# Reading the interface between a minibinder and arsenate reductase

The target was an arsenate reductase from Actinomycetes, or possibly one domain of it. The binding site combined an extended loop near its N-terminus, the helix following that loop, and a largely helical patch near its C-terminus.

Target sequence: MSEPRQEAPVACTLDGAALGTRTADWHRITARASARHDIEDGVRLLFPATPELAAEIAALAVAEQDCCAFFDFTLHLSPTRLELTVRAPESATPLLADLFRAGR

Starting binder, 89 residues: SKSKKENAKELKRLMKELIKKMKGKNPKIAKKLEKLYKKIKKNIKFMPQQQILLIRVVAYFMLEGKNEEENLKSLEKLVKRAEKDRKKQ

Folding the sequences together gives this model.
């Protein structure tokens, strides 16, 4: 059972160009979601269960957590299910929305 | 999702509120924040939205009194990177 990280400091080392690339990567990934469900402190995204997409999501989540330790990522992976749950403190809601709720 | 212009306005508002709070709590931090705010204003038009939002998160953490010294260092690094990015043009 994972818990949201306490308001840990932002340790991001990315410059502006790299942040733009990271944002674009998340937008490309979230555009492939088949469903989105808002939850109390975040969002749950469902995807087609493919090995390539699962690997991309996991790599992005780990990289994003290194930058923004206040994100709590849960990846549920099985042969028929690929689900990403993202949780964050209320103070980070605008960033969470920008990365994971784009296009809404 | 708010526009970049709206996110920039909110960042400026948060920085002013944080500086005001810190003048009463820790004048040394408040003085550093005033210098950072001037740099933010100079560079904010050239910051990508993600950079603005990250700076906002740090400002919110500091306003809530969370890890103030660590978050001040994070804020300094983020603003310094924004300045460096602008100079590269």
């Amino acid at each position: 059972m994972s818990e949201p990280r306490q308001e840990a400091p932002v340790a991001c080392t990315l410059d502006g160009a790299a942040l733009g690339t990271r944002t674009a990567d998340w937008h490309r990934i979230t555009a492939r979601a088949s469903a989105r469900h808002d939850i109390e402190d975040g969002v749950r995204l469902l995807f087609p269960a493919t090995p390539e997409l699962a690997a991309e999501i996991a790599a992005l989540a780990v990289a994003e957590q290194d930058c923004c330790a206040f994100f709590d990522f849960t990846l549920h992976l099985s042969p028929t299910r690929l689900e990403l749950t993202v949780r964050a403190p209320e103070s980070a809601t605008p960033l969470l929305a920008d990365l994971f709720r784009a296009g809404r | 999702s708010k526009s970049k212009k709206e996110n920039a306005k909110e960042l400026k508002r948060l920085m002013k509120e944080l500086i005001k709070k810190m003048k009463g709590k820790n004048p040394k931090i408040a003085k550093k924040l005033e210098k950072l705010y001037k740099k933010i204003k100079k560079n904010i038009k050239f910051m990508p939205q993600q950079q603005i939002l990250l700076i906002r998160v740090v400002a919110y953490f500091m306003l809530e009194g969370k890890n103030e010294e660590e978050n001040l260092k994070s804020l300094e690094k983020l603003v310094k990177r924004a300045e460096k990015d602008r100079k590269k043009q």

All structures and effects on binding were computed, not measured. Each mutant was made from, and compared with, the best design so far, called the baseline.

## Helices 3 and 4 across the site

With N71H and D85E in place, the binder was predicted to fall far short of the baseline. On binder helix 4, N71 had rested against target P9, while D85 had hydrogen-bonded to the backbone of target G16. Glutamate lengthened that side chain and kept its negative charge near target D15. The mutant could not be placed reliably on the target, so its new contacts were unknown.

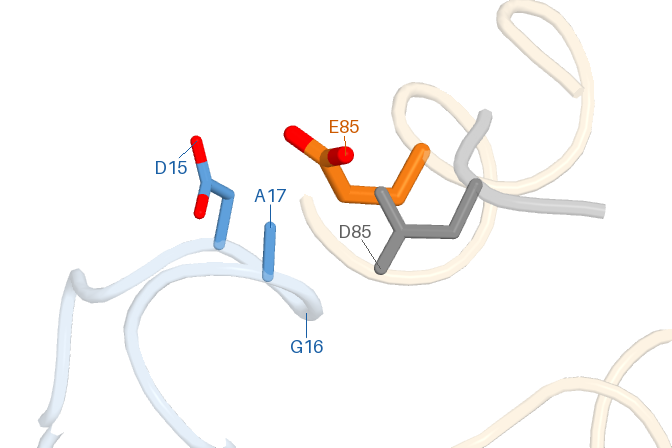
D85E beside target D15, G16 and A17, with the old side chain gray, the new one orange and target residues blue. Throughout, dashed lines are the polar contacts of just the one model drawn; the text counts only contacts that most of the models share.

Judged against the baseline, V57A with R81T conferred greatly diminished predicted binding. Binder V57 had packed against target F70 and A92, and binder R81 had lain along target T13 and D15, hydrogen-bonding to the T13 backbone. No dependable complex emerged. Both replacements were shorter and may have left gaps.

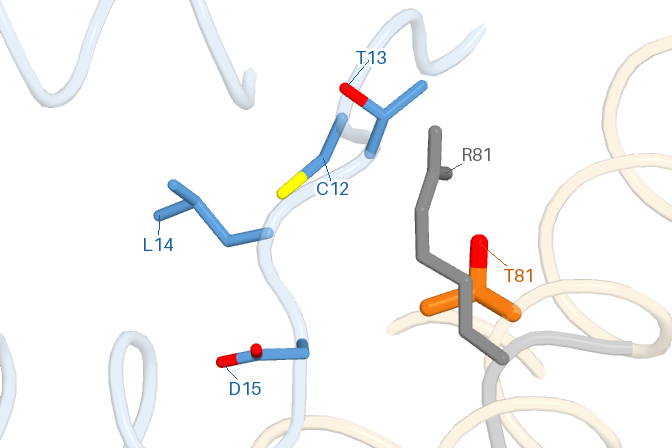
R81T beside target C12, T13, L14 and D15.

As for Q50E with R81Q, this mutant was modelled as binding far more loosely. Binder Q50 had touched target T23, and R81 had held the target loop, but their replacements had no trustworthy placement. A new negative charge near target D98 could have been unfavorable, although the pairing left that untested.

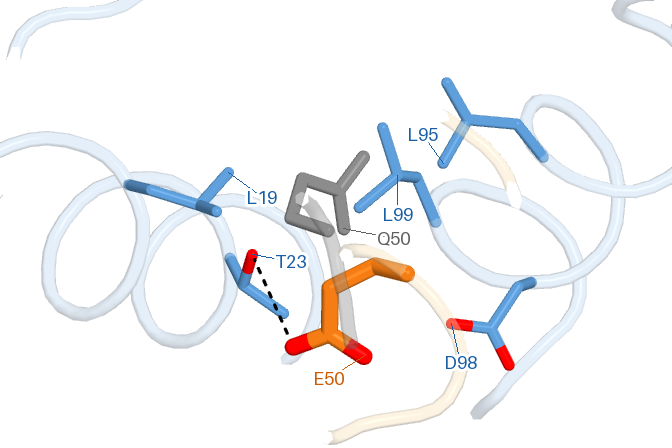
Q50E among target L19, T23, L95 and D98.

The thing to know about R81L with D85Y was that it greatly weakened the predicted interaction. The original side chains had hydrogen-bonded to the target backbone at T13 and G16. Leucine has no polar group, and tyrosine carries its hydroxyl far beyond an aspartate's reach. With no reliable complex, neither difference could be singled out.

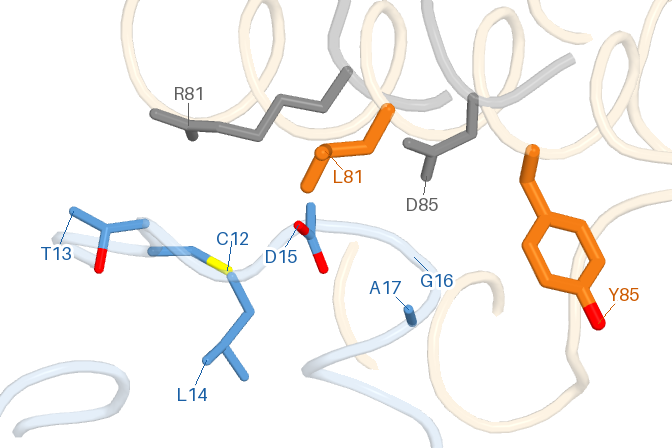
R81L and D85Y along target residues C12 to A17.

The predicted consequence of L53F with R81D was severely weakened binding. Binder L53 had fitted against target P94, L95 and D98, where a rigid aromatic ring might have been too bulky. Aspartate at binder position 81 might also have repelled target D15. Both ideas rested on the old contacts, since the mutant's position was uncertain.

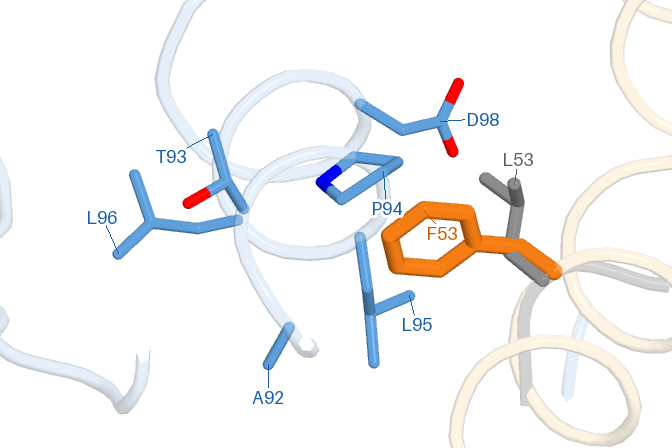
L53F overlaid on the baseline pose, near target P94, L95 and D98.

Judged against the baseline, the mutant carrying Q50H and V57I had a much looser computed hold. Histidine put a ring where binder Q50 had met target T23, and isoleucine added a carbon where binder V57 had met target F70 and A92. No clear binding arrangement remained, showing that even modest chemical changes could, in combination, upset the prediction.

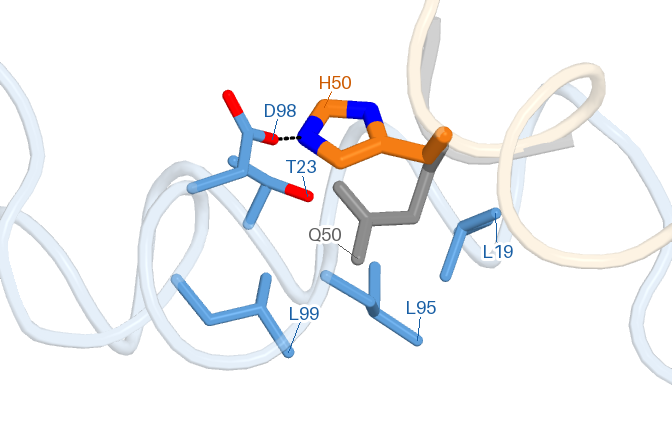
Q50H among target L19, T23, L95 and D98.

With R56Y and E70Q in place, the binder was predicted to underperform the baseline badly. Binder R56 and E70 had leaned on target P94 and P9, respectively. Long charged side chains can pack against proline through their carbon stems, so they may matter even without a salt bridge. The mutant had no secure placement, and the old contacts did not explain so large a loss.

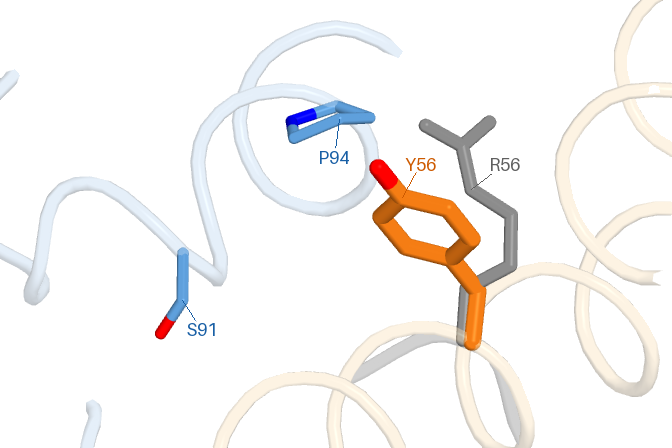
R56Y overlaid on the baseline pose, beside target S91 and P94.

Relative to the baseline, L53G with D85H conferred sharply diminished predicted binding. Glycine removed the side chain that had covered target P94, L95 and D98, and may have destabilized binder helix 3. Histidine replaced the aspartate bonded to the backbone of target G16. No credible complex was available to separate these effects.

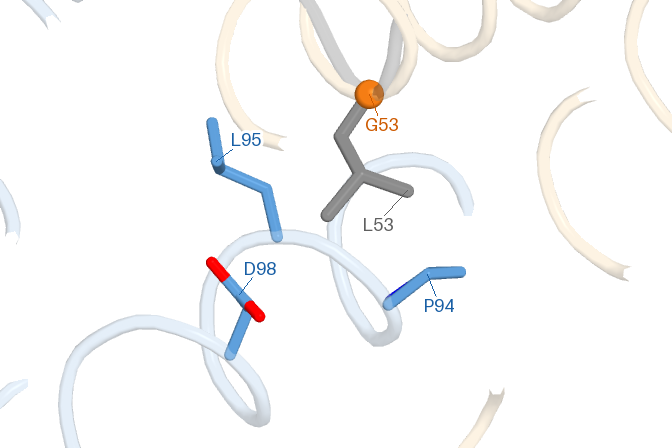
L53G overlaid on the baseline pose, facing target P94, L95 and D98.

## Along the target's N-terminal loop

As for N67V with S74I, the binder was expected to bind much more loosely. Binder N67 and S74 had hydrogen-bonded to the target backbone at E7 and V10. Neither hydrocarbon side chain could supply such a bond, which plausibly made them poor partners for an exposed loop. Where this mutant would sit was unresolved.

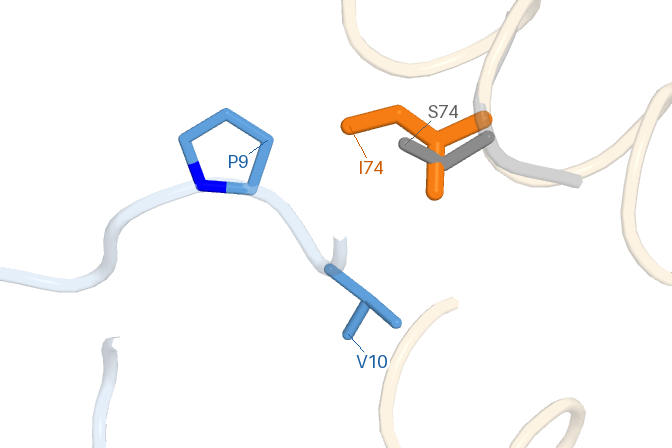
S74I overlaid on the baseline pose, beside target P9 and V10.

The main point about F61Y with E64D was that it weakened the predicted interaction. Binder F61 had packed against target E7 and F70, whereas Y61 only grazed target A8, V10, F70, P89 and S91. Binder position 64 made no lasting contact before or after. The added hydroxyl may have unseated the ring, though E64D could also have contributed. The starting design remained the baseline.

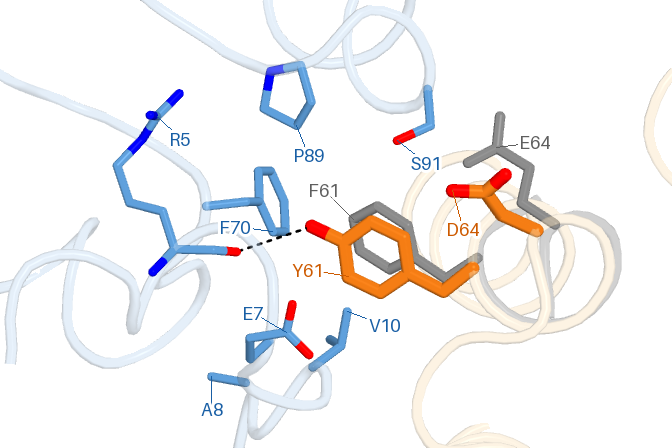
F61Y and E64D near target E7, A8, V10, F70, P89 and S91.

## Helix 3 and its flanking loops

The predicted consequence of Q51R with Y60K was strengthened binding, and both mutations were carried forward. Binder Q51 had only brushed target G16 and L19. The longer R51 hydrogen-bonded to the backbone of target L14 and packed against L19, a role suited to arginine's polar tip and carbon stem. Binder K60 lay against target S91, as Y60 had.

Elsewhere, binder F61 gained packing and E64 a hydrogen bond with target S91, while binder L78 met target V10. Target E7 lost its contacts with binder F61 and K66, including the K66 salt bridge. The arginine's reach offered a plausible explanation for the gain, but neither mutation was tested alone.

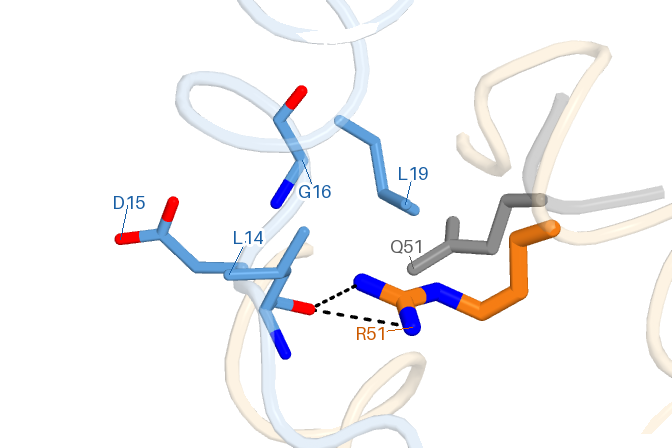
Q51R beside target L14, D15, G16 and L19.

Judged against this new baseline, the mutant carrying P48V and R81Q had a firmer predicted hold, and both mutations were kept. Binder P48 had touched target G16, and V48 reached L19 as well. Binder R81, by now resting on target L14 and D15, gave way to a glutamine touching only D15. Binder L54 also gained contact with target L19, and K66 recovered its packing and salt bridge with target E7.

Fuller hydrophobic coverage of target L19 may have helped. R81Q had fared badly alongside Q50E, so its effect could not be read apart from its partner mutation and background.

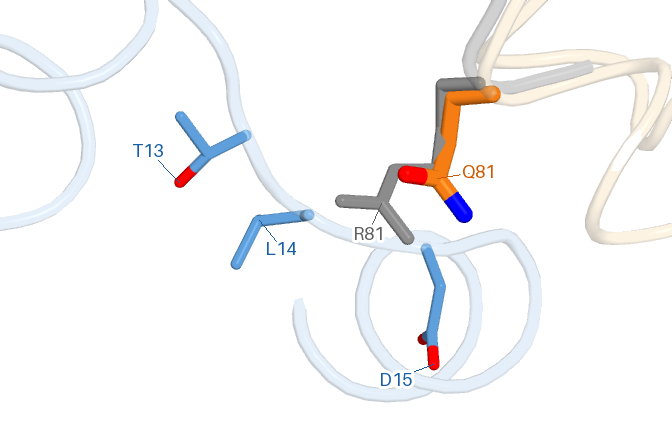
R81Q beside target T13, L14 and D15.

With R56G and K60P in place, the binder was predicted to trail the updated baseline by a wide margin. Binder R56 and K60 had packed against target P94 and S91, and the mutant found no convincing placement. Glycine favors flexibility and proline interrupts helical hydrogen bonding, so helix 3 itself may have suffered.

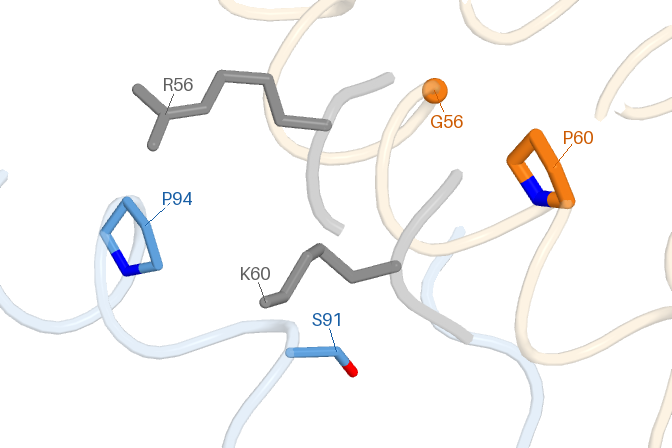
R56G and K60P opposite target S91 and P94.

Compared with the baseline, Q50T with R56F conferred greatly diminished computed binding. Binder Q50 had packed against target L19 and T23 and hydrogen-bonded to T23 and D98, whereas T50 kept no consistent contact. The binder sat differently, with position 56 leaving target P94 for target I57, A58 and L75. Those new hydrophobic contacts apparently did not compensate for losing the earlier arrangement.

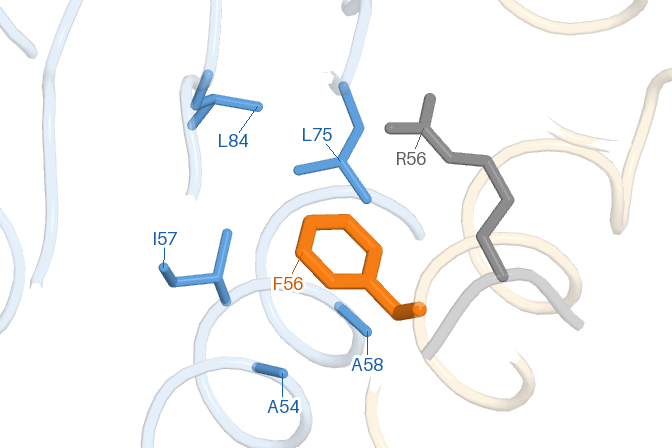
R56F near target I57, A58 and L75, with the old binder overlaid on the new pose.

As for Q49R with N67P, the mutant was predicted to bind far more loosely. Binder Q49 had hydrogen-bonded to target D98, and binder N67 to the backbone of target E7. Arginine could in principle pair with D98, but no reliable complex supported that. Proline lacked asparagine's amide and may have reshaped the binder loop.

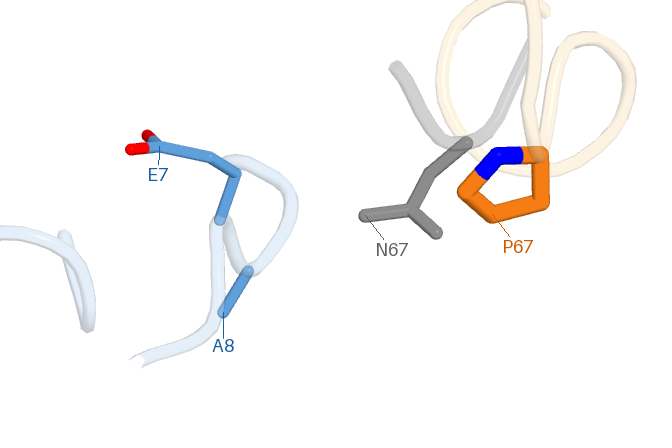
N67P overlaid on the baseline pose, beside target E7 and A8.

The thing to know about P27K with Q50Y was that it severely weakened the modelled interaction. Binder P27, in helix 2, had made no persistent target contact, while Q50 had bridged target T23 and D98. Tyrosine's bulk was therefore the likelier problem, although the mutant's placement was uncertain and an indirect effect of P27K remained possible.

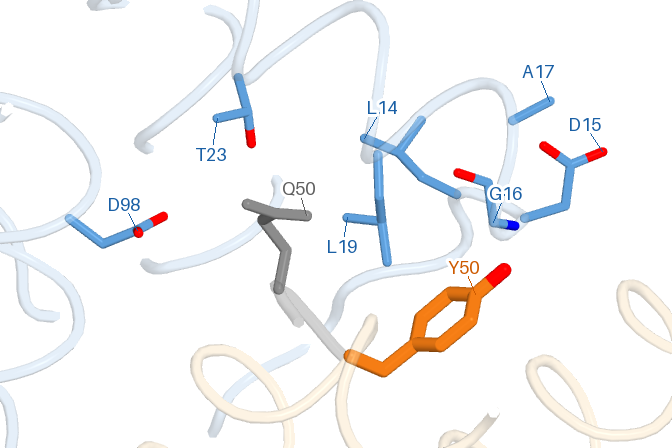
Q50Y overlaid on the baseline pose, near target L19, T23 and D98.

The predicted consequence of V48L with Q81R was weakened binding, so neither was kept. Binder L48 still met target G16 and L19, but R81 only skimmed target T13, L14 and D15, where Q81 had packed against D15. Binder L53 gained contact with target P94, while Q50 lost its hydrogen bond to target T23 and K88 its salt bridge with target D15. The larger side chains may have disturbed these neighboring polar contacts.

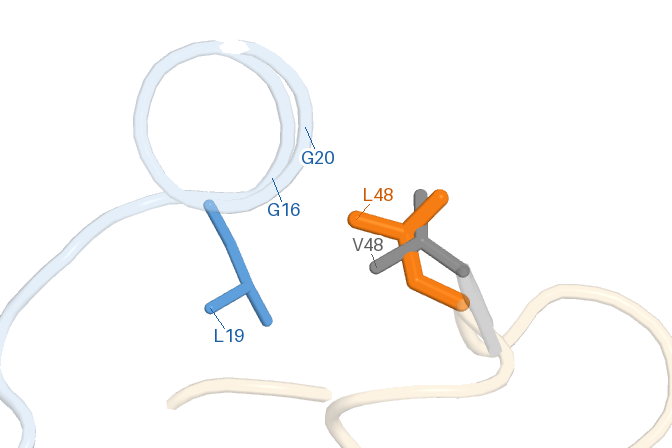
V48L beside target G16, L19 and G20.

## The whole interface

The best design carried P48V, Q51R, Y60K and R81Q. It was predicted to bind far better than the start, with a confidently modelled interface.

Final binder: SKSKKENAKELKRLMKELIKKMKGKNPKIAKKLEKLYKKIKKNIKFMVQQRILLIRVVAKFMLEGKNEEENLKSLEKLVKQAEKDRKKQ

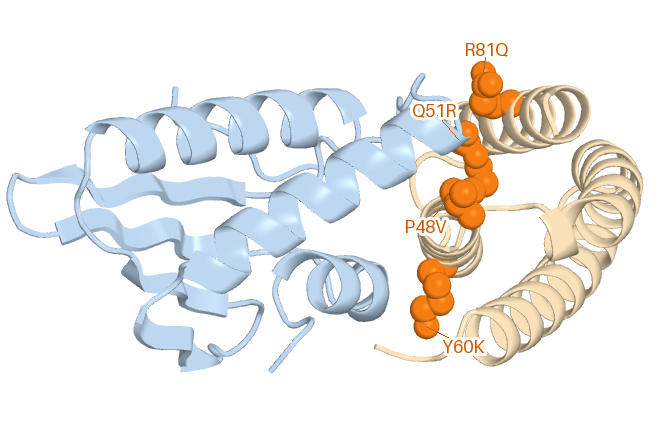
The final complex, with the target pale blue, the binder pale orange and side chains that differ from the start as orange spheres.

The predictions favored a hydrophobic face on binder helix 3, with L53, L54, V57, V58 and F61 covering target V10, C12, L19, F70, A92 and L95. Beside it, they favored a compact valine at 48 and a long arginine at 51 around target L19, with the arginine also reaching the L14 backbone. Binder R56 and K60 supplied long side chains against target P94 and S91.

Around that face, the favored partners were polar: binder Q49 and Q50 for target D98, with Q50 also bonding to T23, and binder N67, S74 and D85 for the target backbone. Binder E64 hydrogen-bonded to target S91, binder K66 and K88 paired with target E7 and D15, and neutral glutamine sufficed at 81.

The predictions argued against glycine or proline within helix 3, resizing its hydrophobic side chains, replacing binder Q50, or trading backbone-bonding side chains at 67 and 74 for nonpolar ones. Because every mutant carried two mutations, these preferences remained inferences from pairs.